# Designing a minibinder for NusB

The target is the transcription antitermination protein NusB from Crenobacter cavernae.

Target sequence: MKTARRRAREFAVQGIYEWQLNPDRPASQIEKHLRENDYFAKADEALFRTILYGVLQDAEQLSQQLSQHYERAPSEVSPVERAILLMAALELNKQVETPYPVIINEAIEIAKTFGGTDGHKFVNGVLDKLAVVIRPDEVRQKPRRPQPEPAAAPDAEPDAE

Starting binder sequence: MSVFSDDQSAKARALLAFIDELMERLRAAGVSERELKRVHREASSLWWDVVRRESEEAERARR

The two are predicted to dock like this:
Amino acid sequence: MKTARRRAREFAVQGIYEWQLNPDRPASQIEKHLRENDYFAKADEALFRTILYGVLQDAEQLSQQLSQHYERAPSEVSPVERAILLMAALELNKQVETPYPVIINEAIEIAKTFGGTDGHKFVNGVLDKLAVVIRPDEVRQKPRRPQPEPAAAPDAEPDAE
Amino acid sequence: MSVFSDDQSAKARALLAFIDELMERLRAAGVSERELKRVHREASSLWWDVVRRESEEAERARR
């Protein structure tokens, strides 16, 4: 069963996708459209609004942060992948109460549900790198994968890659 | 950053426009708000299926 926060993220991703198609459409009209779904009442509305309005306000800055970590041509990033990445980048920047592993796992699961077969791998790779930049202290204290202690002696290598 | 290619989101865009028109016509016909919300939920589910299929096609084309 989906949580209220998962539903909020999914609605926000849908709203961001719709905004990309019609950038002149006001965020309030996008929200009004999404509220016509009877499942919207099950979503965490505060989280939904934080993500949707935050992304639409800061989209250019968030896109610049994300694009530094793409390992694809920009034209190969699908619209749904971009919407998911914008949602997660917003949370990494603004939702300090949400742990970064939760943000990344939510983005991956949404990509598995609504993206192509391998889109979640791309999303994971981009967000792993972005989290190091935006939340360096949290990543160091709570790594998603085991990593060598960053010591004064840089002879420690990551797990043989 | 790529906005959208004409082909990558054409079906999803067309379906959004159709859903908007359908909802307006049903409301004008006096369909209850409860039923309108159910119709919108089903239409949104179909829209997500189209989005997913377009994403899979794009992945396949890149291979």

Binding was never measured, so every structure and outcome here is a computed prediction.

## The binder's second helix and N-terminus

Q: Step 1 is M1G+E56G. The binder's N-terminal Met1 grazes target Arg82, and Glu56, in its second helix, rests on target Gly116. Is this neutral for predicted binding?

A: No, it is detrimental, and the starting design stays. The variant has no reliable pose. Glycine may loosen the helix, though either mutation could be responsible.

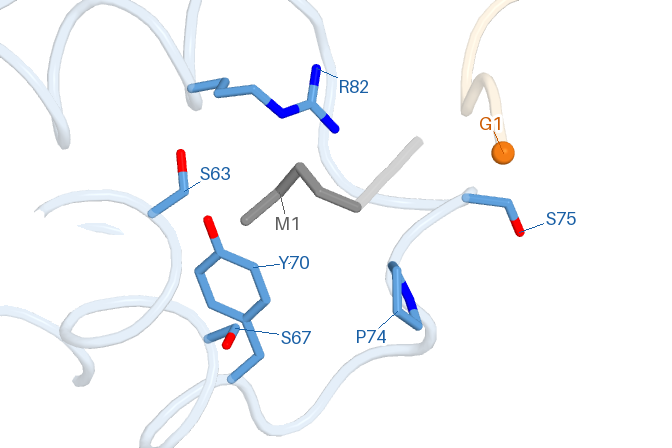
M1G near target Ser75 and Arg82, overlaid on the earlier pose, with the old side chain gray, the new one orange and target residues blue. Each close-up shows one of several predicted models, with close polar atoms joined by dashes; the discussion ignores those that don't recur across predictions.

Q: Step 2 is S44N+W48M, both in the second helix. Ser44 brushes target Gln14 and Asn37, while Trp48 hydrogen-bonds to target Gln14 and lies against Phe114. Is predicted binding stronger or weaker?

A: Weaker, so both are dropped. The binder's placement is uncertain, but methionine plausibly makes a poor substitute for a broad aromatic ring.

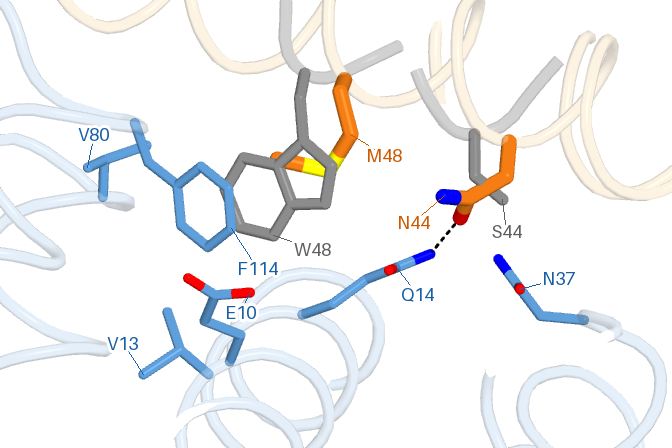
S44N+W48M with target Gln14, Asn37 and Phe114.

Q: Step 3 is V51L+E56Q. Val51, in the second helix, sits against target Tyr17 and Val80, and Glu56 against target Gly116. Is predicted binding preserved, improved or reduced?

A: Reduced, with no dependable pose, and the pair is discarded. Leucine may crowd a space that suits valine, although the lost charge at 56 could also matter.

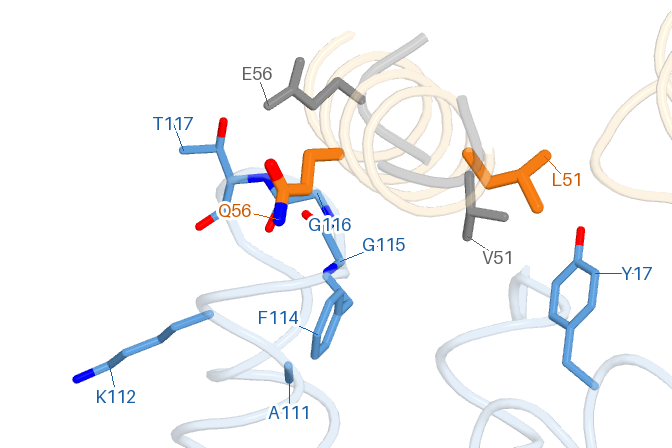
V51L+E56Q overlaid on the earlier pose, near target Tyr17, Phe114 and Gly116.

Q: Step 4 is L36Q+E56K. Leu36, in the second helix, skims target Glu36, and Glu56 meets target Gly116. Does predicted binding surpass that of the best design so far?

A: No, it weakens, and neither mutation is kept. No clear arrangement emerges. Lysine may suit the target's Gly116 loop poorly, since backbone NH groups favor hydrogen-bond acceptors.

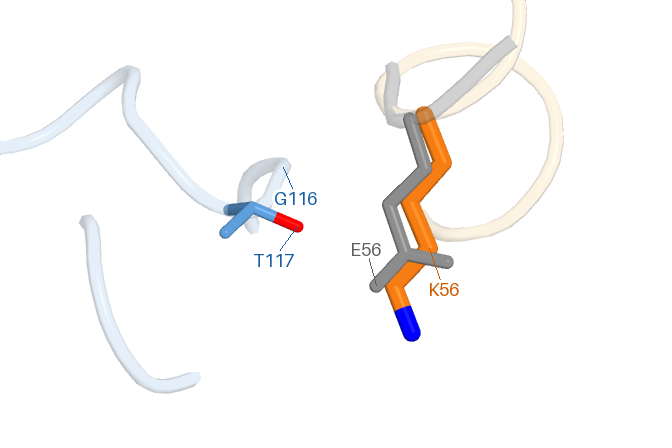
E56K beside target Gly116 and Thr117.

Q: Step 5 is R13M+E59V+R62Y. First-helix Arg13 lightly touches target Leu21. Late in the second helix, Glu59 hydrogen-bonds to the backbone of target Thr117, Asp118 and Gly119, close to acidic Glu81 and Asp118. Arg62 bonds to target Glu76's backbone, near positively charged Arg72. Is the change predicted to be neutral?

A: No, it is detrimental and is set aside. The pose is unresolved. Removing like charges may not repay the loss of backbone hydrogen bonds, which valine's side chain cannot make.

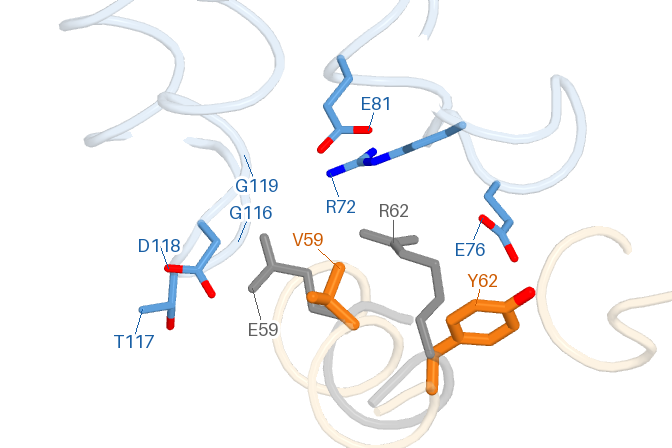
E59V+R62Y overlaid on the earlier pose, near target Arg72, Glu76 and Asp118.

## The binder's first helix and the helix opposite

Q: Step 6 is S5I+S9M+D20E, all in the first helix. Ser5 has no consistent partner, Ser9 grazes target Leu21, and Asp20 only just reaches target Arg25 and His33. Which word fits predicted binding, stronger or weaker?

A: Stronger, by a large margin, and this becomes the best design so far. Ile5 lies along target Glu76 to Pro79. Met9 covers target Gln20, Leu21 and Pro79, which binder Phe4 gives up, and Glu20 forms a salt bridge with target Arg25. Greater nonpolar burial and a longer acid probably help, but their shares cannot be separated.

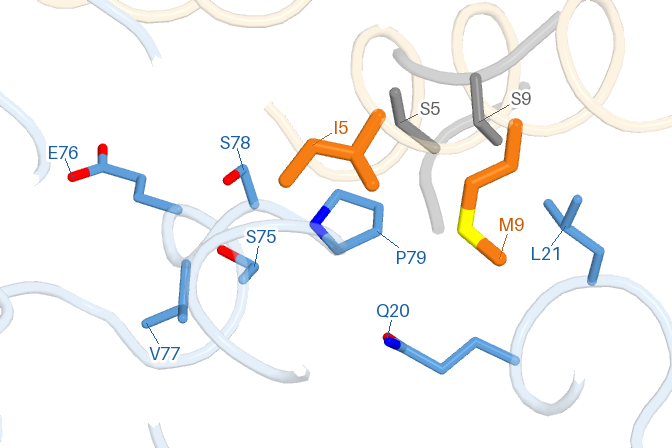
S5I+S9M with target Gln20, Leu21 and Ser75 to Pro79.

Q: Step 7 is L16S+E59R+R62K. First-helix Leu16 leans on target Glu18, Glu59 holds the target backbone from Thr117 to Gly119, and Arg62 contacts target Arg72 and Glu76. Is modelled binding preserved, improved or reduced?

A: Greatly reduced, so all are rejected. No pose can be trusted. Serine offers less packing surface, and arginine cannot accept hydrogen bonds as glutamate does; either may contribute.

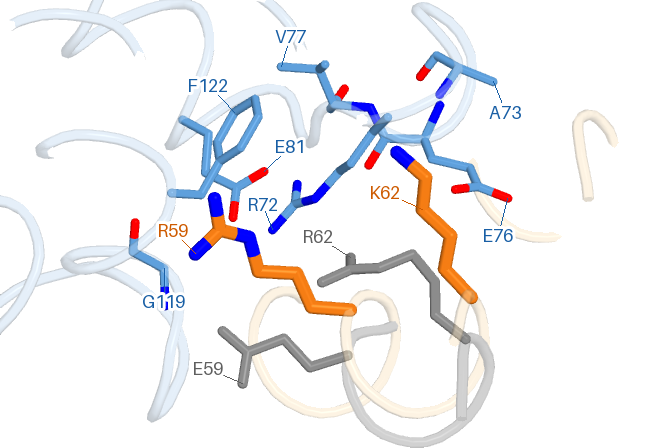
E59R+R62K overlaid on the earlier pose, near target Arg72, Glu76 and Glu81.

Q: Step 8 is Q8V+L36H+R62K. First-helix Gln8 brushes target Tyr17 and Pro79, Leu36 skims target Glu36, and Arg62 lies against target Arg72 and Glu76. Is stronger binding predicted?

A: No, it roughly matches the best design so far, which stays. The binder sits differently, and none of the new residues keeps a regular partner. The contacts do not explain the tie.

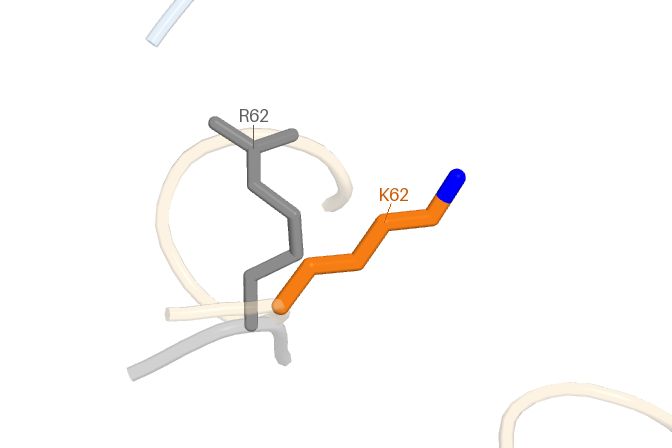
R62K with the old binder overlaid on the new pose and no target residue near enough to draw.

Q: Step 9 is L16I+E20R+R41S. Leu16 meets target Glu18, and Glu20 pairs with target Arg25. Second-helix Arg41 lies along target Asn37 to Tyr39, forming a salt bridge with Asp38. Is this neutral for predicted binding?

A: No, it is highly detrimental and is not kept. The pose is uncertain, but the mutations remove the charges behind these salt bridges, and target Arg25 may repel the new Arg20.

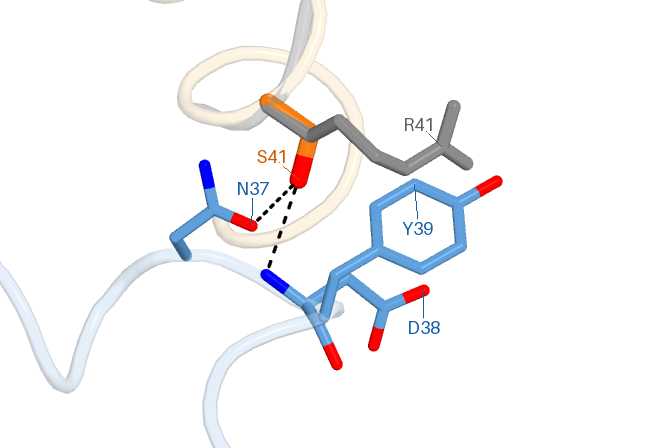
R41S with target Asn37, Asp38 and Tyr39.

Q: Step 10 is L36F+R41Q. Leu36 hardly reaches target Glu36, while Arg41 pairs with target Asp38 and contacts Asn37 and Tyr39. Is predicted binding stronger or weaker?

A: Neither; it is about equal, and the best design so far stands. In a different pose, Gln41 hydrogen-bonds to target Arg25 and Phe36 has no lasting contact. The shift makes it hard to judge what Arg41 contributes in the original pose.

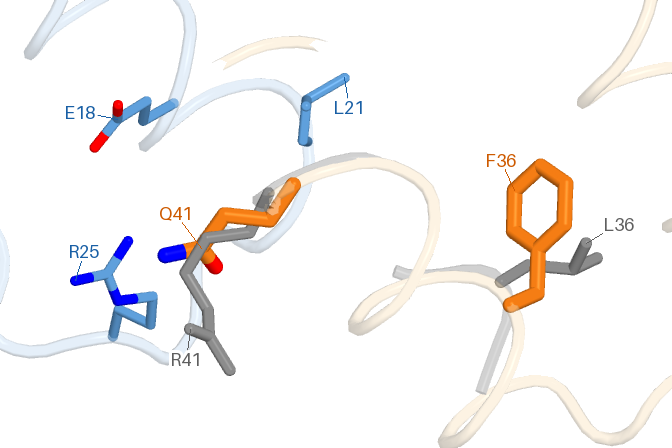
L36F+R41Q near target Glu18, Leu21 and Arg25, with the old binder overlaid on the new pose.

## Around target Tyr17 and the glycine-rich loop

Q: Step 11 is W47F+E56D. Second-helix Trp47 now rests on target Tyr17 and Leu21, and Glu56 only grazes target Gly116 and Thr117. Is predicted binding preserved, improved or reduced?

A: Improved, and both mutations are carried forward. Phe47 keeps the Tyr17 contact, while Asp56 settles on Gly116 and hydrogen-bonds to Thr117's side chain and backbone. Binder Trp48 loses its hydrogen bond to target Gln14. The shorter acid seems to fit the loop better, though the smaller ring may contribute too.

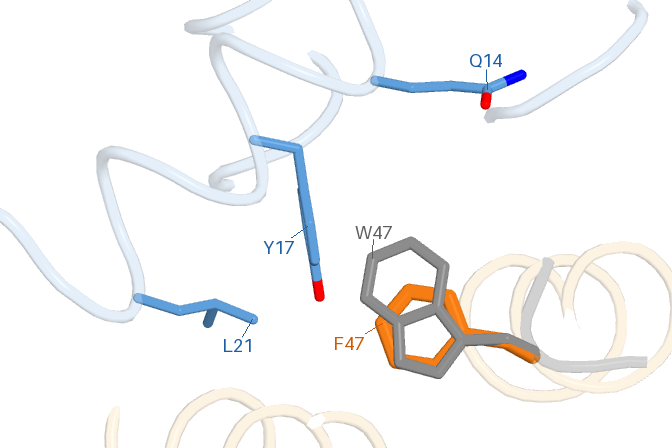
W47F with target Gln14, Tyr17 and Leu21.

Q: Step 12 is Q8N+R13Q. Gln8 brushes target Tyr17 and Pro79, and Arg13 now hydrogen-bonds to target Leu21's backbone. Does this bring stronger predicted binding?

A: No, binding weakens, and the pair is dropped. Gln13 keeps that bond and adds another to target Asn22, but Asn8 has no stable partner. Binder Ser2 also loses its backbone hydrogen bond to target Ser75, which may outweigh the gain.

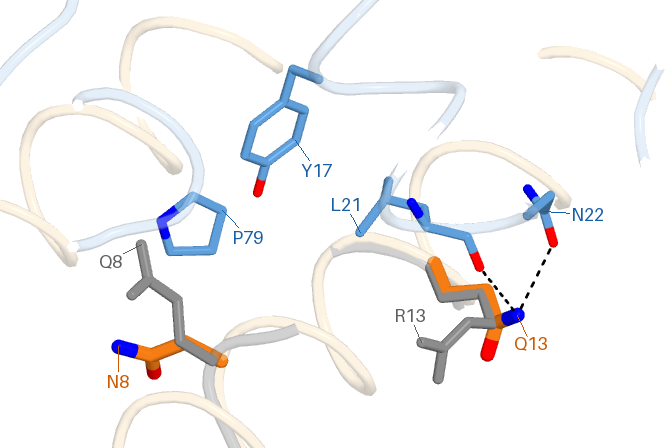
Q8N+R13Q with target Tyr17, Leu21, Asn22 and Pro79.

Q: Step 13 is Q8F+A12M+R52H. Gln8 skims target Tyr17 and Pro79, and first-helix Ala12 nestles against target Tyr17 and Leu21. Second-helix Arg52 bonds to target Thr113's backbone and lies on Phe114. Is the predicted effect neutral?

A: No, it is detrimental, and none is kept. Phe8 only grazes Tyr17, Met12 retains just Leu21, and His52 bonds to target Gly115's backbone instead. Binder Val51 and Ser55 gain contacts, but Ser2 again loses its bond. Added bulk may displace the first helix.

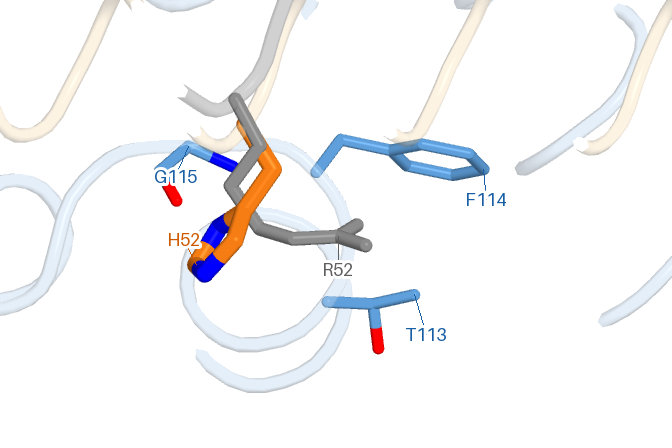
R52H with target Thr113, Phe114 and Gly115.

Q: Step 14 is A12I+D56Q+R62K. Ala12 touches target Tyr17 and Leu21, Asp56 hydrogen-bonds to target Thr117, and Arg62 sits by target Arg72 while bonding to Glu76's backbone. Stronger or weaker predicted binding?

A: Weaker, so all are discarded. Ile12 keeps alanine's partners, and Lys62 gains a salt bridge with target Glu81. However, Gln56 loses the bonds to Thr117, and binder Ser2 lets go of target Ser75. These losses probably outweigh the new ion pair.

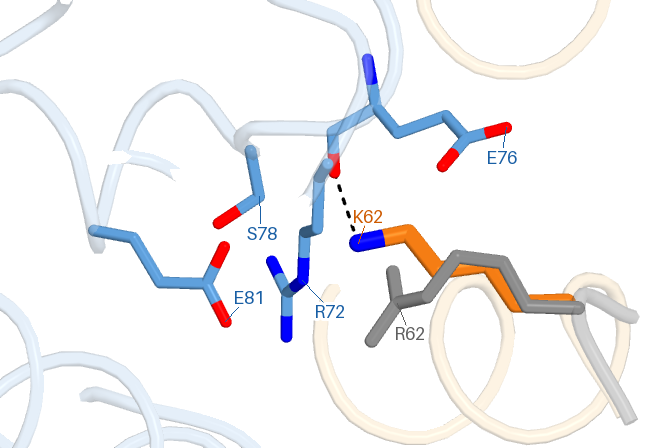
R62K with target Arg72, Glu76, Ser78 and Glu81.

## Along the binder's helices

Q: Step 15 is V39T+H40S, in the second helix. Val39 has no regular target partner, while His40 hydrogen-bonds to target His33 and contacts Glu36 and Asn37. Is predicted binding preserved, improved or reduced?

A: Roughly preserved, so the best design so far remains. Thr39 stays unengaged, Ser40 keeps only Glu36, and binder Arg62 loses its hydrogen bond to target Glu76. The histidine's contacts appear dispensable here.

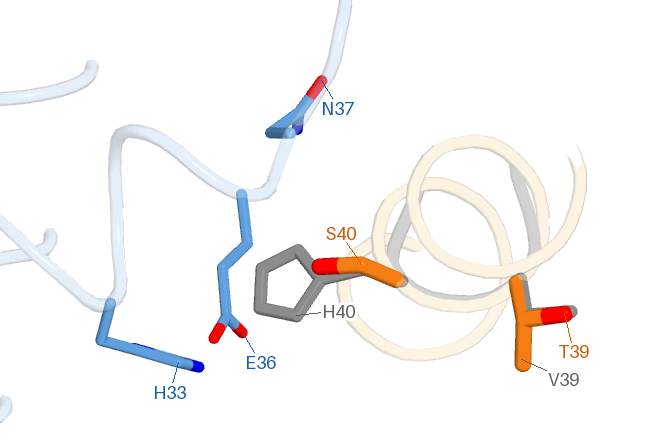
V39T+H40S with target His33, Glu36 and Asn37.

Q: Step 16 is K37R+E59Y. Second-helix Lys37 rests on target Asp38, and Glu59 bonds to the target backbone from Thr117 to Gly119. Does stronger predicted binding result?

A: No, it weakens, and both are left behind. Arg37 keeps the same partner, while Tyr59 hydrogen-bonds to target Asp118 but loses the backbone bonds. As with valine and arginine here, the missing carboxylate is a likely cause.

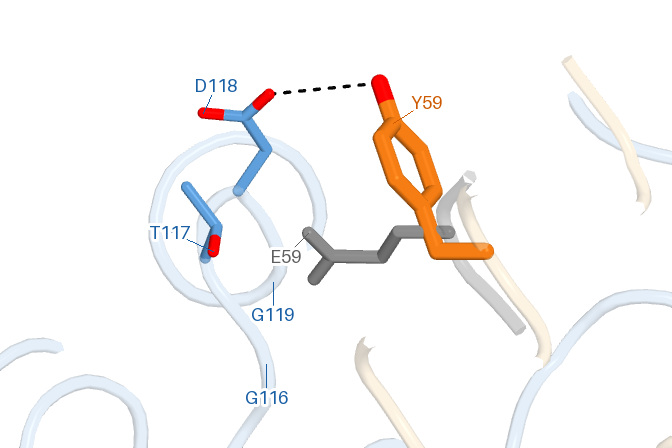
E59Y with target Gly116 to Gly119.

Q: Step 17 is R13F+V51I. Arg13 bonds to target Leu21's backbone, and Val51 touches target Tyr17. Is this neutral for modelled binding?

A: No, it is severely detrimental and is rejected. No credible pose emerges. Phenylalanine's side chain cannot donate that hydrogen bond, and isoleucine, like leucine earlier, may be too large at 51.

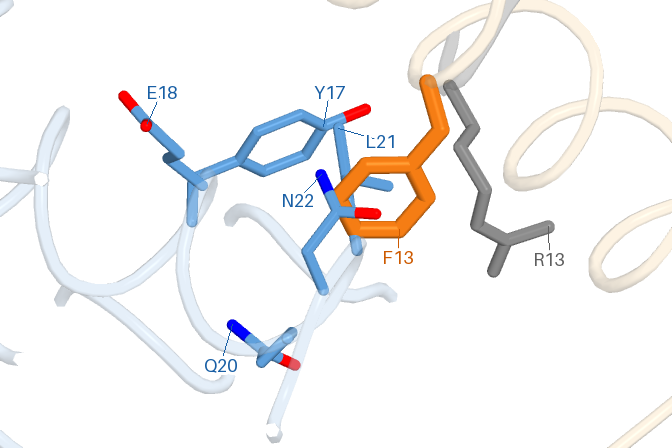
R13F overlaid on the earlier pose, near target Tyr17, Leu21 and Asn22.

Q: Step 18 is E54L+S55D, in the second helix. Glu54 has no consistent target contact, and Ser55 lightly touches target Val80, Gly115 and Gly116. Is predicted binding stronger or weaker?

A: Stronger, and both are kept. Asp55 hydrogen-bonds to target Ser78 and Gly116's backbone and fits against Val80 and Gly115, despite nearby acidic Glu81. Binder Glu59 no longer sits close to Glu81 or bonds to Gly119. Linking these target loops may explain the gain, although Leu54, still without a partner, could help by stabilizing the helix.

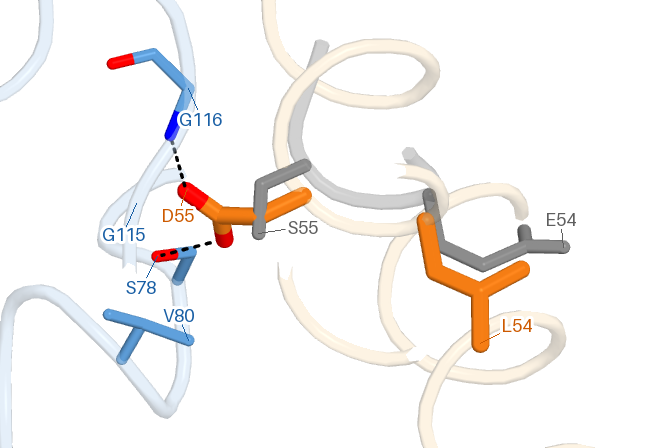
E54L+S55D with target Ser78, Val80, Gly115 and Gly116.

## The whole interface

The overall best design carries S5I+S9M+D20E+W47F+E54L+S55D+E56D. Its interface is modelled with confidence, and its predicted binding is far stronger than the starting design's.

Final binder sequence: MSVFIDDQMAKARALLAFIEELMERLRAAGVSERELKRVHREASSLFWDVVRRLDDEAERARR

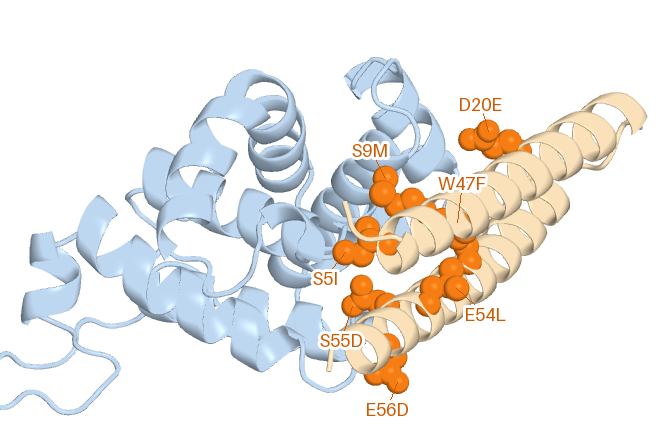
The final complex, with the target pale blue, the binder pale orange and side chains that differ from the start as orange spheres.

Q: What do the predictions favor in a binder for this target?

A: They favor nonpolar cover over target Tyr17, Leu21, Pro79 and Phe114. The binder supplies it with medium-sized side chains at Ile5 and Met9, small ones at Ala12 and Val51, and aromatic rings at Phe47 and Trp48.

They also favor carboxylates facing the target's Gly115 to Asp118 loop, short at Asp55 and Asp56 and longer at Glu59. These accept backbone hydrogen bonds even with target acids nearby. Elsewhere, binder Glu20 pairs with target Arg25, and binder Arg13 and Ser2 bond to the target backbone. Binder Arg27, Arg41 and Arg63 form salt bridges with target Glu36, Asp38 and Asp118, respectively, though their individual value is untested. His40 appears replaceable.

The predictions argue against enlarging binder positions 12 and 51, replacing Arg13, Leu16, Trp48 or Glu59, and putting neutral or positive residues at 56 or a positive one at 20. Every step combines mutations, so these preferences for individual positions remain inferences.